# Editing a nanobody against thioredoxin TrxC

An arginine in a loop borders a mostly helical patch on thioredoxin TrxC from Hyphomicrobiales, the target of this 112-residue nanobody. Every structure and outcome here is a model's prediction, not a laboratory measurement.

Target sequence: MSGPTLFTCASCGRKNRAPEGKPLEAARCGVCKTPLFADHPADVDEATFKRIAGGDDLPVVVDVWAPWCGPCRTMAPAFAQAAETMKGRMRFIKVNADTAPGLMQAYGIQGIPTMLMFKGGTLVNRVSGALPAGQIVSWASQGA

Starting nanobody: EVQLVESGGGLVQAGGSLRLSCVASGITLADSVNAWYRQPPGNERDWVATIFRGEIFYADSVKGRFTVSRDNAKNTLYLQMNSLEPEDTATYYCWDFRARIWGQGTLVTVSS

Predicted structure:
């Protein structure tokens, strides 16, 4: 019916296959040995964002944030909780707006935090402003 | 045909209670993402609560007063609303991930 589920390593950018019969959170990248699923959403650079959003088999939720942004820091625990709740259904990553000007321009992001959702390389949902975990879960499910 | 049908709305005095129902047909609510939203008159739809994988999340404005439950045998999502306030006046909608649709809504009016 379906082929293997493919994941891009957030650390080195290499694609990995989901291990059969083992929890995804236990899997490590075959190249760099970094856990494929960390205990919180990975903070990735713009190049890695493009690989994950364009190449992963699961829907991808992206939190665009910056260290100077108070509401972004307030949302971070909620984003992590939503990622844990949706584990196995969606992938959650973070991108620092200060180091991702191409992403900001490409999607017309004028305020942060902004969440973007991708399915099959296509933007399918977006929302600006800090949201609590349950609202993130509901919002993400509407895009999937 | 897939449908979500909300019911249980009405006029209630402040401090009162109502229980809303969302009956699904054509799909199964169990193990799906289910949510309640509300739309106050003249305003955008606001998130109220989400249930998924045994976890239930509430908006701060309703926490402690509203309770979500699901009866899988009846394929029905519930919203128990206690200690209602005039600010809870809205049309209440349910949503389901598998159906990817909203219900038609049920109006709740809370009078002073």
């Amino acid at each position: 019916m379906s082929g293997p589920t493919l994941f891009t390593c957030a650390s080195c950018g290499r694609k990995n296959r989901a291990p059969e019969g083992k929890p995804l959170e236990a899997a490590r990248c075959g190249v760099c040995k970094t856990p494929l699923f960390a205990d919180h959403p990975a903070d990735v650079d713009e190049a890695t964002f493009k690989r994950i959003a364009g190449g992963d088999d699961l829907p991808v939720v992206v939190d665009v944030w910056a260290p100077w942004c108070g509401p972004c820091r307030t949302m971070a625990p909620a984003f992590a909780q939503a990622a844990e709740t949706m584990k196995g259904r969606m992938r959650f990553i973070k991108v620092n707006a200060d180091t991702a000007p191409g992403l900001m321009q490409a999607y017309g992001i004028q305020g942060i935090p902004t969440m973007l959702m991708f399915k099959g390389g296509t933007l399918v949902n977006r929302v600006s402003g800090a949201l609590p975990a349950g609202q993130i879960v509901s919002w993400a499910s509407q895009g999937a | 045909e897939v449908q979500l049908v909300e019911s249980g709305g009405g006029l209630v005095q402040a401090g009162g209670s109502l229980r809303l129902s969302c009956v699904a047909s054509g799909i199964t609510l169990a193990d799906s993402v289910n949510a309640w939203y509300r739309q106050p008159p003249g305003n955008e739809r606001d998130w109220v609560a989400t249930i998924f994988r045994g976890e239930i999340f509430y908006a701060d404005s309703v926490k402690g007063r509203f309770t979500v439950s699901r009866d899988n045998a009846k394929n029905t999502l519930y919203l128990q609303m206690n200690s209602l306030e005039p600010e809870d006046t809205a049309t209440y909608y349910c949503w389901d991930f598998r159906a990817r649709i909203w219900g038609q809504g049920t109006l709740v009016t809370v009078s002073s």

Numbering runs sequentially along each chain rather than following an antibody scheme. Each mutant is made from, and compared with, the parent, meaning the best design so far. Edited residues always belong to the binder.

## 1. T50→R + F57→R + F97→N

In CDR2, T50 hydrogen-bonds to the target's G134 backbone and touches V137 and S138, while F57 covers target Q81, A133 and G134. F97, in CDR3, meets target S141 and A144. The mutant complex is likely far looser than the parent's. No reliable pose emerges. Two long cations may suit the helix surface poorly, but the edits cannot be separated.

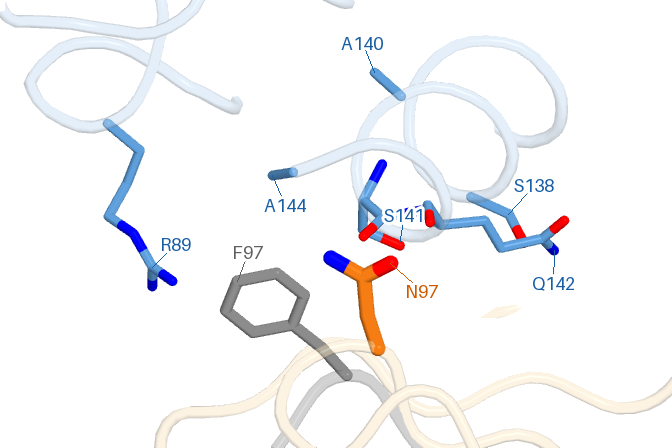
F97→N laid onto the parent's pose near target R89, S141 and A144, with the old side chain gray, the new one orange and target residues blue. Throughout, dashed lines are the polar contacts of just the one model drawn; the description keeps to bonds found in a majority of the models.

## 2. E55→L + F97→L

E55, in CDR2, hydrogen-bonds to target T85, and F97 rests against target S141 and A144. The modelled complex appears about as stable as the parent, which stays. L55 touches T85, and L97 keeps only S141. Neither the acid nor the ring seems essential.

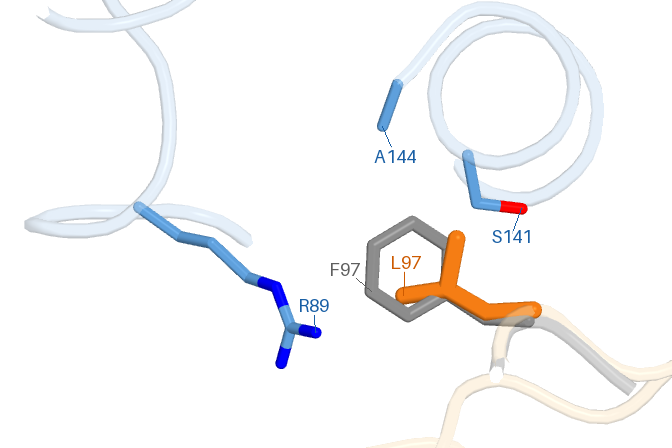
F97→L beside target R89, S141 and A144.

## 3. F52→Y + R100→Q

F52, in CDR2, lies against target T85, M86 and R89. R100, in CDR3, bonds to the target's A144 backbone but sits near the like-charged K119. Binding is predicted to go up, and this mutant becomes the parent.

Y52 keeps the ring's contacts and adds a hydrogen bond to target R89, which binder F97 now also touches. Q100 bonds to the target's S141 backbone. The added bond, relief of charge repulsion, or both could be responsible.

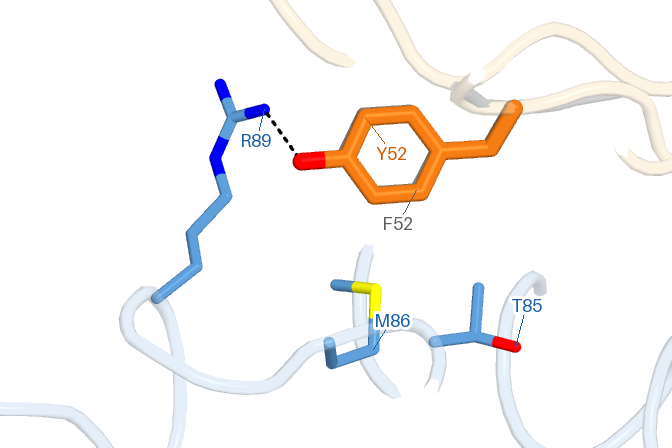
F52→Y beside target T85, M86 and R89.

## 4. E55→V + F97→N

E55 still bonds to target T85, and F97 touches target R89, S141 and A144. The complex is likely far tighter, and both edits carry forward.

V55 makes no lasting contact, while N97 hydrogen-bonds to target R89 and the S141 backbone. An amide plausibly suits these polar partners, though its share of the gain is not isolated. Its presence in mutant 1 turns suspicion there toward the arginines.

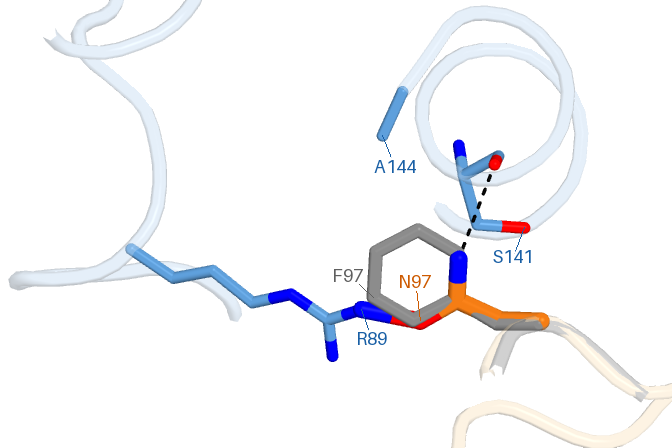
F97→N beside target R89, S141 and A144.

## 5. T50→Y + Y52→Q

T50 sits against target G134, V137 and S138, while Y52 touches target T85 and M86 and bonds to R89. The modelled complex appears much less stable than the parent. It has no dependable pose. Tyrosine may be too bulky so close to the helix backbone, and glutamine gives up nonpolar surface.

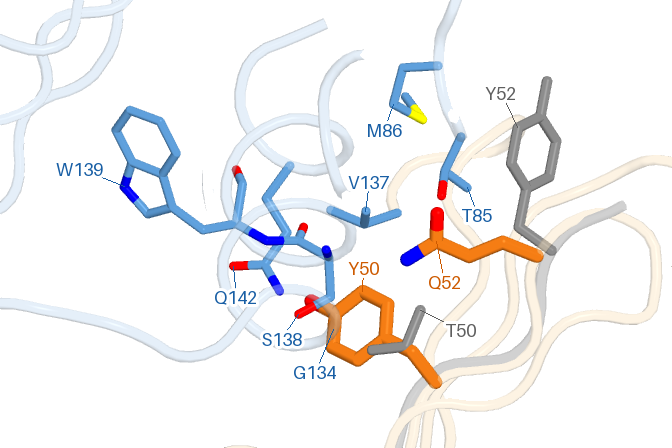
T50→Y + Y52→Q laid onto the parent's pose near target T85, M86, G134 and V137.

## 6. A35→L + R53→Q

A35, in CDR1, grazes target S138. R53, in CDR2, hydrogen-bonds to the backbone of target T85 and K87. Binding is expected to drop sharply.

The pose shifts. L35 presses on target S138, binder Y37 loses its hold there, and Q53 trades the backbone bonds for one to target R89. Crowding and the loss of an anchor are both plausible causes.

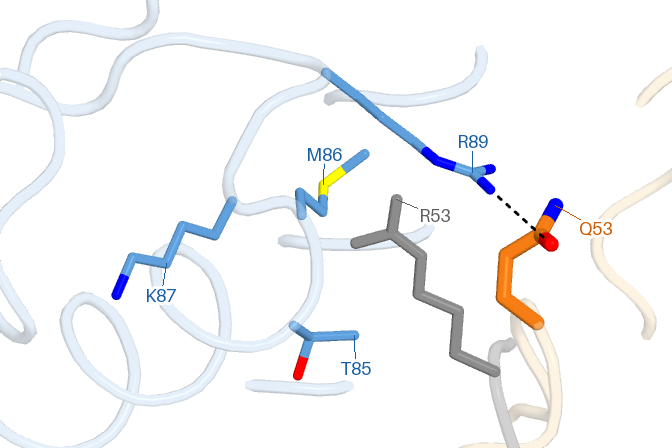
R53→Q beside target T85, K87 and R89.

## 7. V33→T + Y52→E + W95→N

V33, in CDR1, touches target M86 and S141, and Y52 spans target T85, M86 and R89. W95, in CDR3, bonds to target S141 and leans on Q142. The complex is likely much looser.

The binder lands elsewhere: T33 meets target T34 and P35, E52 forms a salt bridge with target R28, and N95 brushes target S11. Stripping so much nonpolar surface probably undermines the original fit.

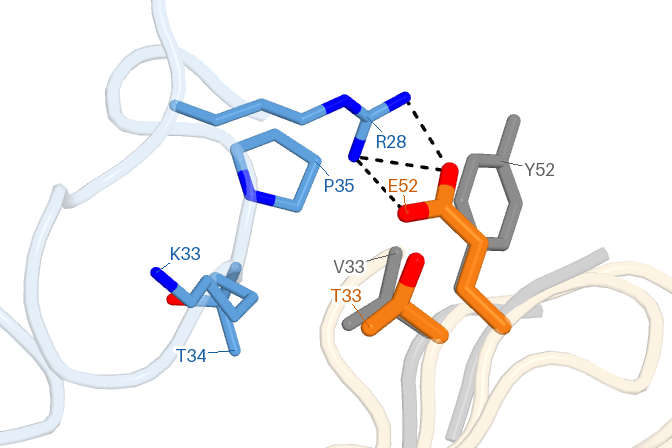
V33→T + Y52→E near target R28, T34 and P35, with the parent laid onto the mutant's pose.

## 8. Y52→I + R53→Y + N97→Y

Y52 and N97 both bond to target R89, and R53 holds the backbone of target T85 and K87. The computed complex appears far less stable. No pose is trustworthy, so the cause is uncertain, though three hydrogen-bonding side chains are replaced at once.

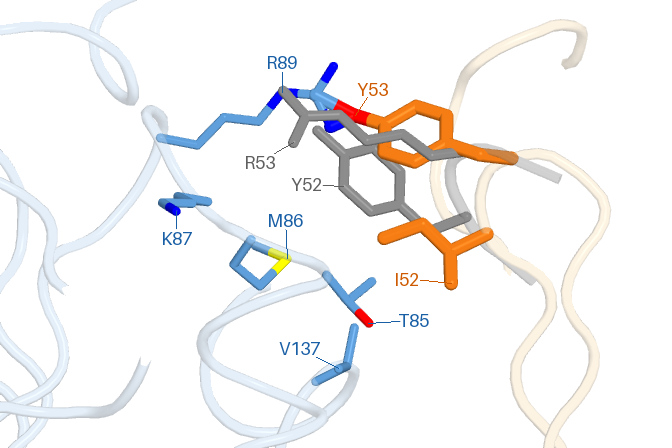
Y52→I + R53→Y near target T85, M86, K87 and R89.

## 9. Y52→R + F57→H

Y52 contacts target T85, M86 and R89, while F57 covers target Q81, T85, A133 and G134. Predicted binding goes down steeply. The model settles on no pose. Arginine could repel target R89, and histidine offers a smaller, more polar ring.

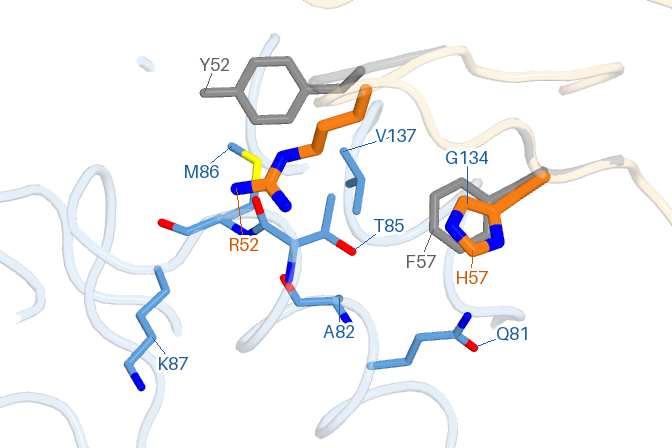
Y52→R + F57→H laid onto the parent's pose near target Q81, T85, M86 and G134.

## 10. Y52→F + R53→E + N97→V

The parent's Y52 and N97 bond to target R89, and its R53 to the backbone of target T85 and K87. The mutant complex is likely far looser.

F52 touches target T85, M86 and V137, V97 touches target S141, and E53 forms a salt bridge with target R89. That charge pair apparently cannot repay the lost hydrogen bonds. Glutamate cannot donate to backbone carbonyls as arginine can.

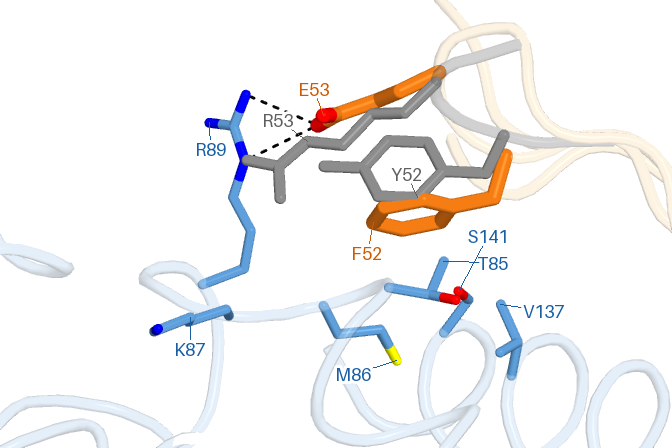
Y52→F + R53→E beside target T85, M86, K87 and R89.

## 11. S32→W + Y52→V + N97→A

S32, in CDR1, has no lasting target contact. Y52 touches target T85 and M86 and bonds to R89, while N97 bonds to target R89 and the S141 backbone. The modelled complex appears more stable, and this mutant becomes the parent.

W32 lies against target M86 and R89, V52 meets target T85 and V137, and A97 only skims target S141. Binder V33 and V55 gain contacts with target V137 and T85, respectively. An indole suits both methionine and arginine, so it may take over from the tyrosine and make the lost bonds dispensable.

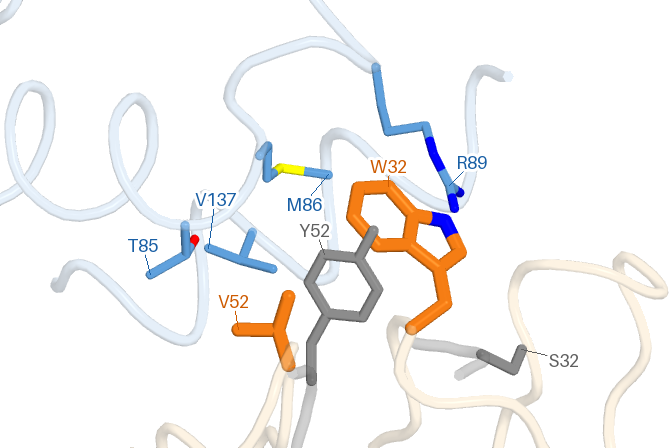
S32→W + Y52→V beside target T85, M86, R89 and V137.

## 12. A35→I + F57→Y

A35 lightly touches target S138, and F57 covers target T85, A133 and G134. Binding is predicted to fall a long way.

Y57 adds a hydrogen bond to target T85, and I35 presses on target S138. However, binder Y37, W95 and W102 lose interactions with target S138, S141 and Q142, respectively. As in mutant 6, bulk at 35 may push neighbors off the helix.

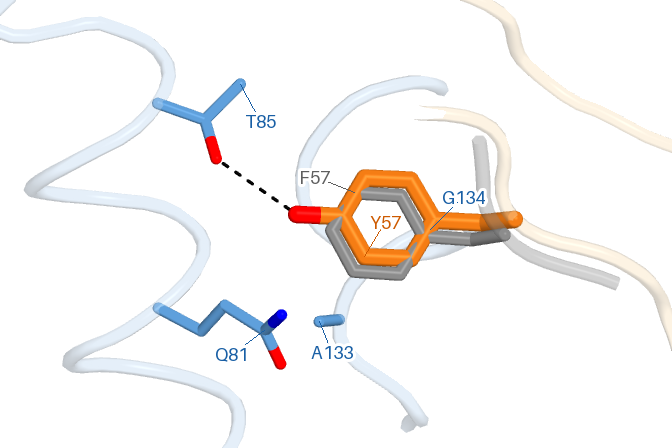
F57→Y beside target T85, A133 and G134.

## 13. V52→L + R53→K + Q100→Y

V52 touches target T85 and V137. R53 bonds to the backbone of target T85 and K87, and Q100 to that of target S141. The complex is likely much looser.

L52 keeps valine's partners and Y100 leans on target Q142, but K53 finds no steady partner. Binder Y37 also loses its bonds to target S138 and Q142. Positive charge alone seems unable to replace arginine's several hydrogen-bond donors.

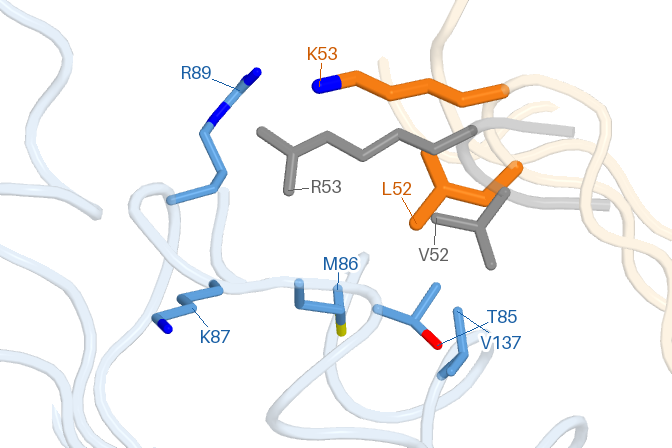
V52→L + R53→K beside target T85, K87 and V137.

## 14. W32→L + W95→Y + Q100→N

W32 covers target M86 and R89. W95 and Q100 both bond to target S141, and W95 also touches Q142. The computed complex appears far less stable.

L32 falls out of contact, Y95 keeps only target Q142, and N100 bonds to the target's G143 backbone instead. The smaller side chains probably cannot reach the old partners.

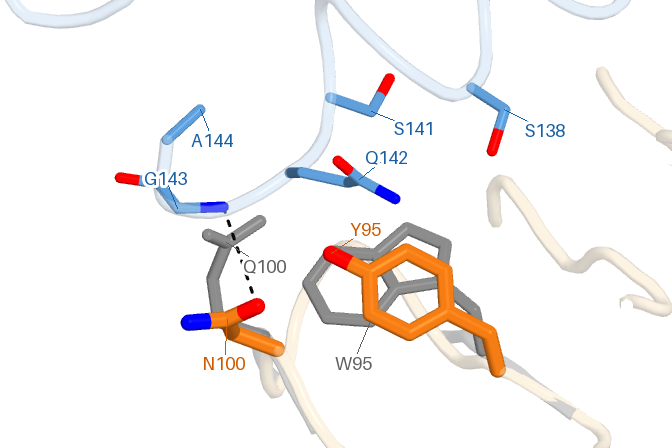
W95→Y + Q100→N beside target S141, Q142 and G143.

## 15. W32→L + R53→L

W32 rests on target M86 and R89, while R53 holds the backbone of target T85 and K87 despite the nearby positive R89. Binding is expected to go down greatly.

L32 again makes no steady contact, and L53 merely brushes target T85 and R89. Removing the repulsion apparently does not offset losing the ring and the backbone bonds.

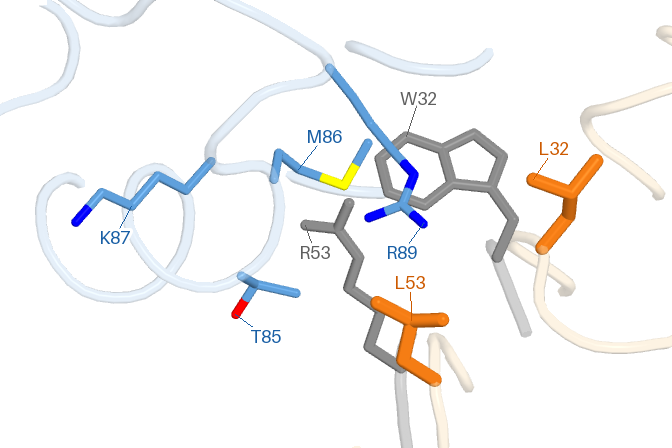
W32→L + R53→L beside target T85, M86, K87 and R89.

## 16. T50→L + A97→S

T50 bonds to the target's G134 backbone and touches V137, while A97 skims target S141. The complex is likely far looser.

L50 touches target V137 and S138 but cannot make the bond, and S97 stays marginal. Binder W32 loses target M86 and R89. Like arginine and tyrosine earlier, leucine may be too large at 50.

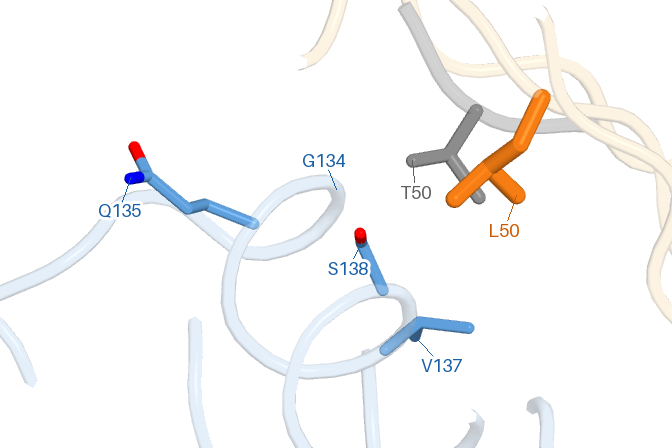
T50→L beside target G134, V137 and S138.

## What this target wants

The best design is mutant 11, which differs from the start by S32→W + F52→V + E55→V + F97→A + R100→Q. Its interface is confidently modelled, and it is predicted to bind far better than the starting nanobody.

Final nanobody: EVQLVESGGGLVQAGGSLRLSCVASGITLADWVNAWYRQPPGNERDWVATIVRGVIFYADSVKGRFTVSRDNAKNTLYLQMNSLEPEDTATYYCWDARAQIWGQGTLVTVSS

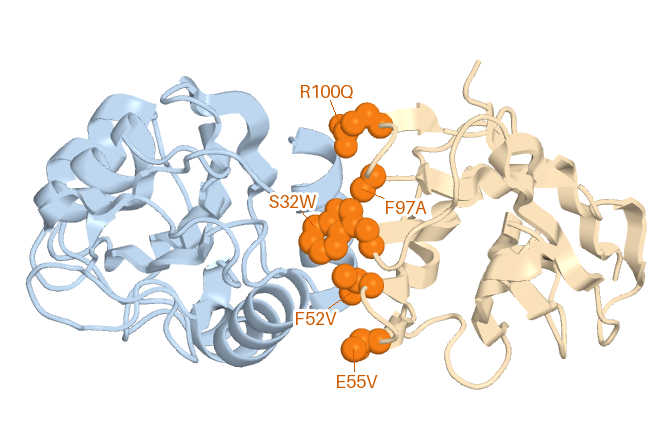
The final complex, with the target pale blue, the binder pale orange and the side chains that differ from the start as orange spheres.

Every mutant combines edits, so preferences at single positions are inferences. Around target T85–R89, the predictions favor a large binder aromatic against M86 and R89, either W32 with a compact V52 or, earlier, Y52. They also favor R53 bonding to the backbone, even beside a like charge.

Along target P132–Q142, they favor small binder residues, T50 and A35, flanked by V33, F57 and W95. The untested framework residues Y37, W47 and W102 also contact this stretch. Neutral Q100 suits the target's S141 backbone. Positions 55 and 97 look more forgiving, with valine at 55 and asparagine or alanine at 97 in improved designs.

The predictions argue against bulk at binder positions 35 and 50, charge at 52, shrinking either W32 or W95, and replacing R53 or F57. A new hydrogen bond or salt bridge is a poor trade when it comes with the loss of these anchors.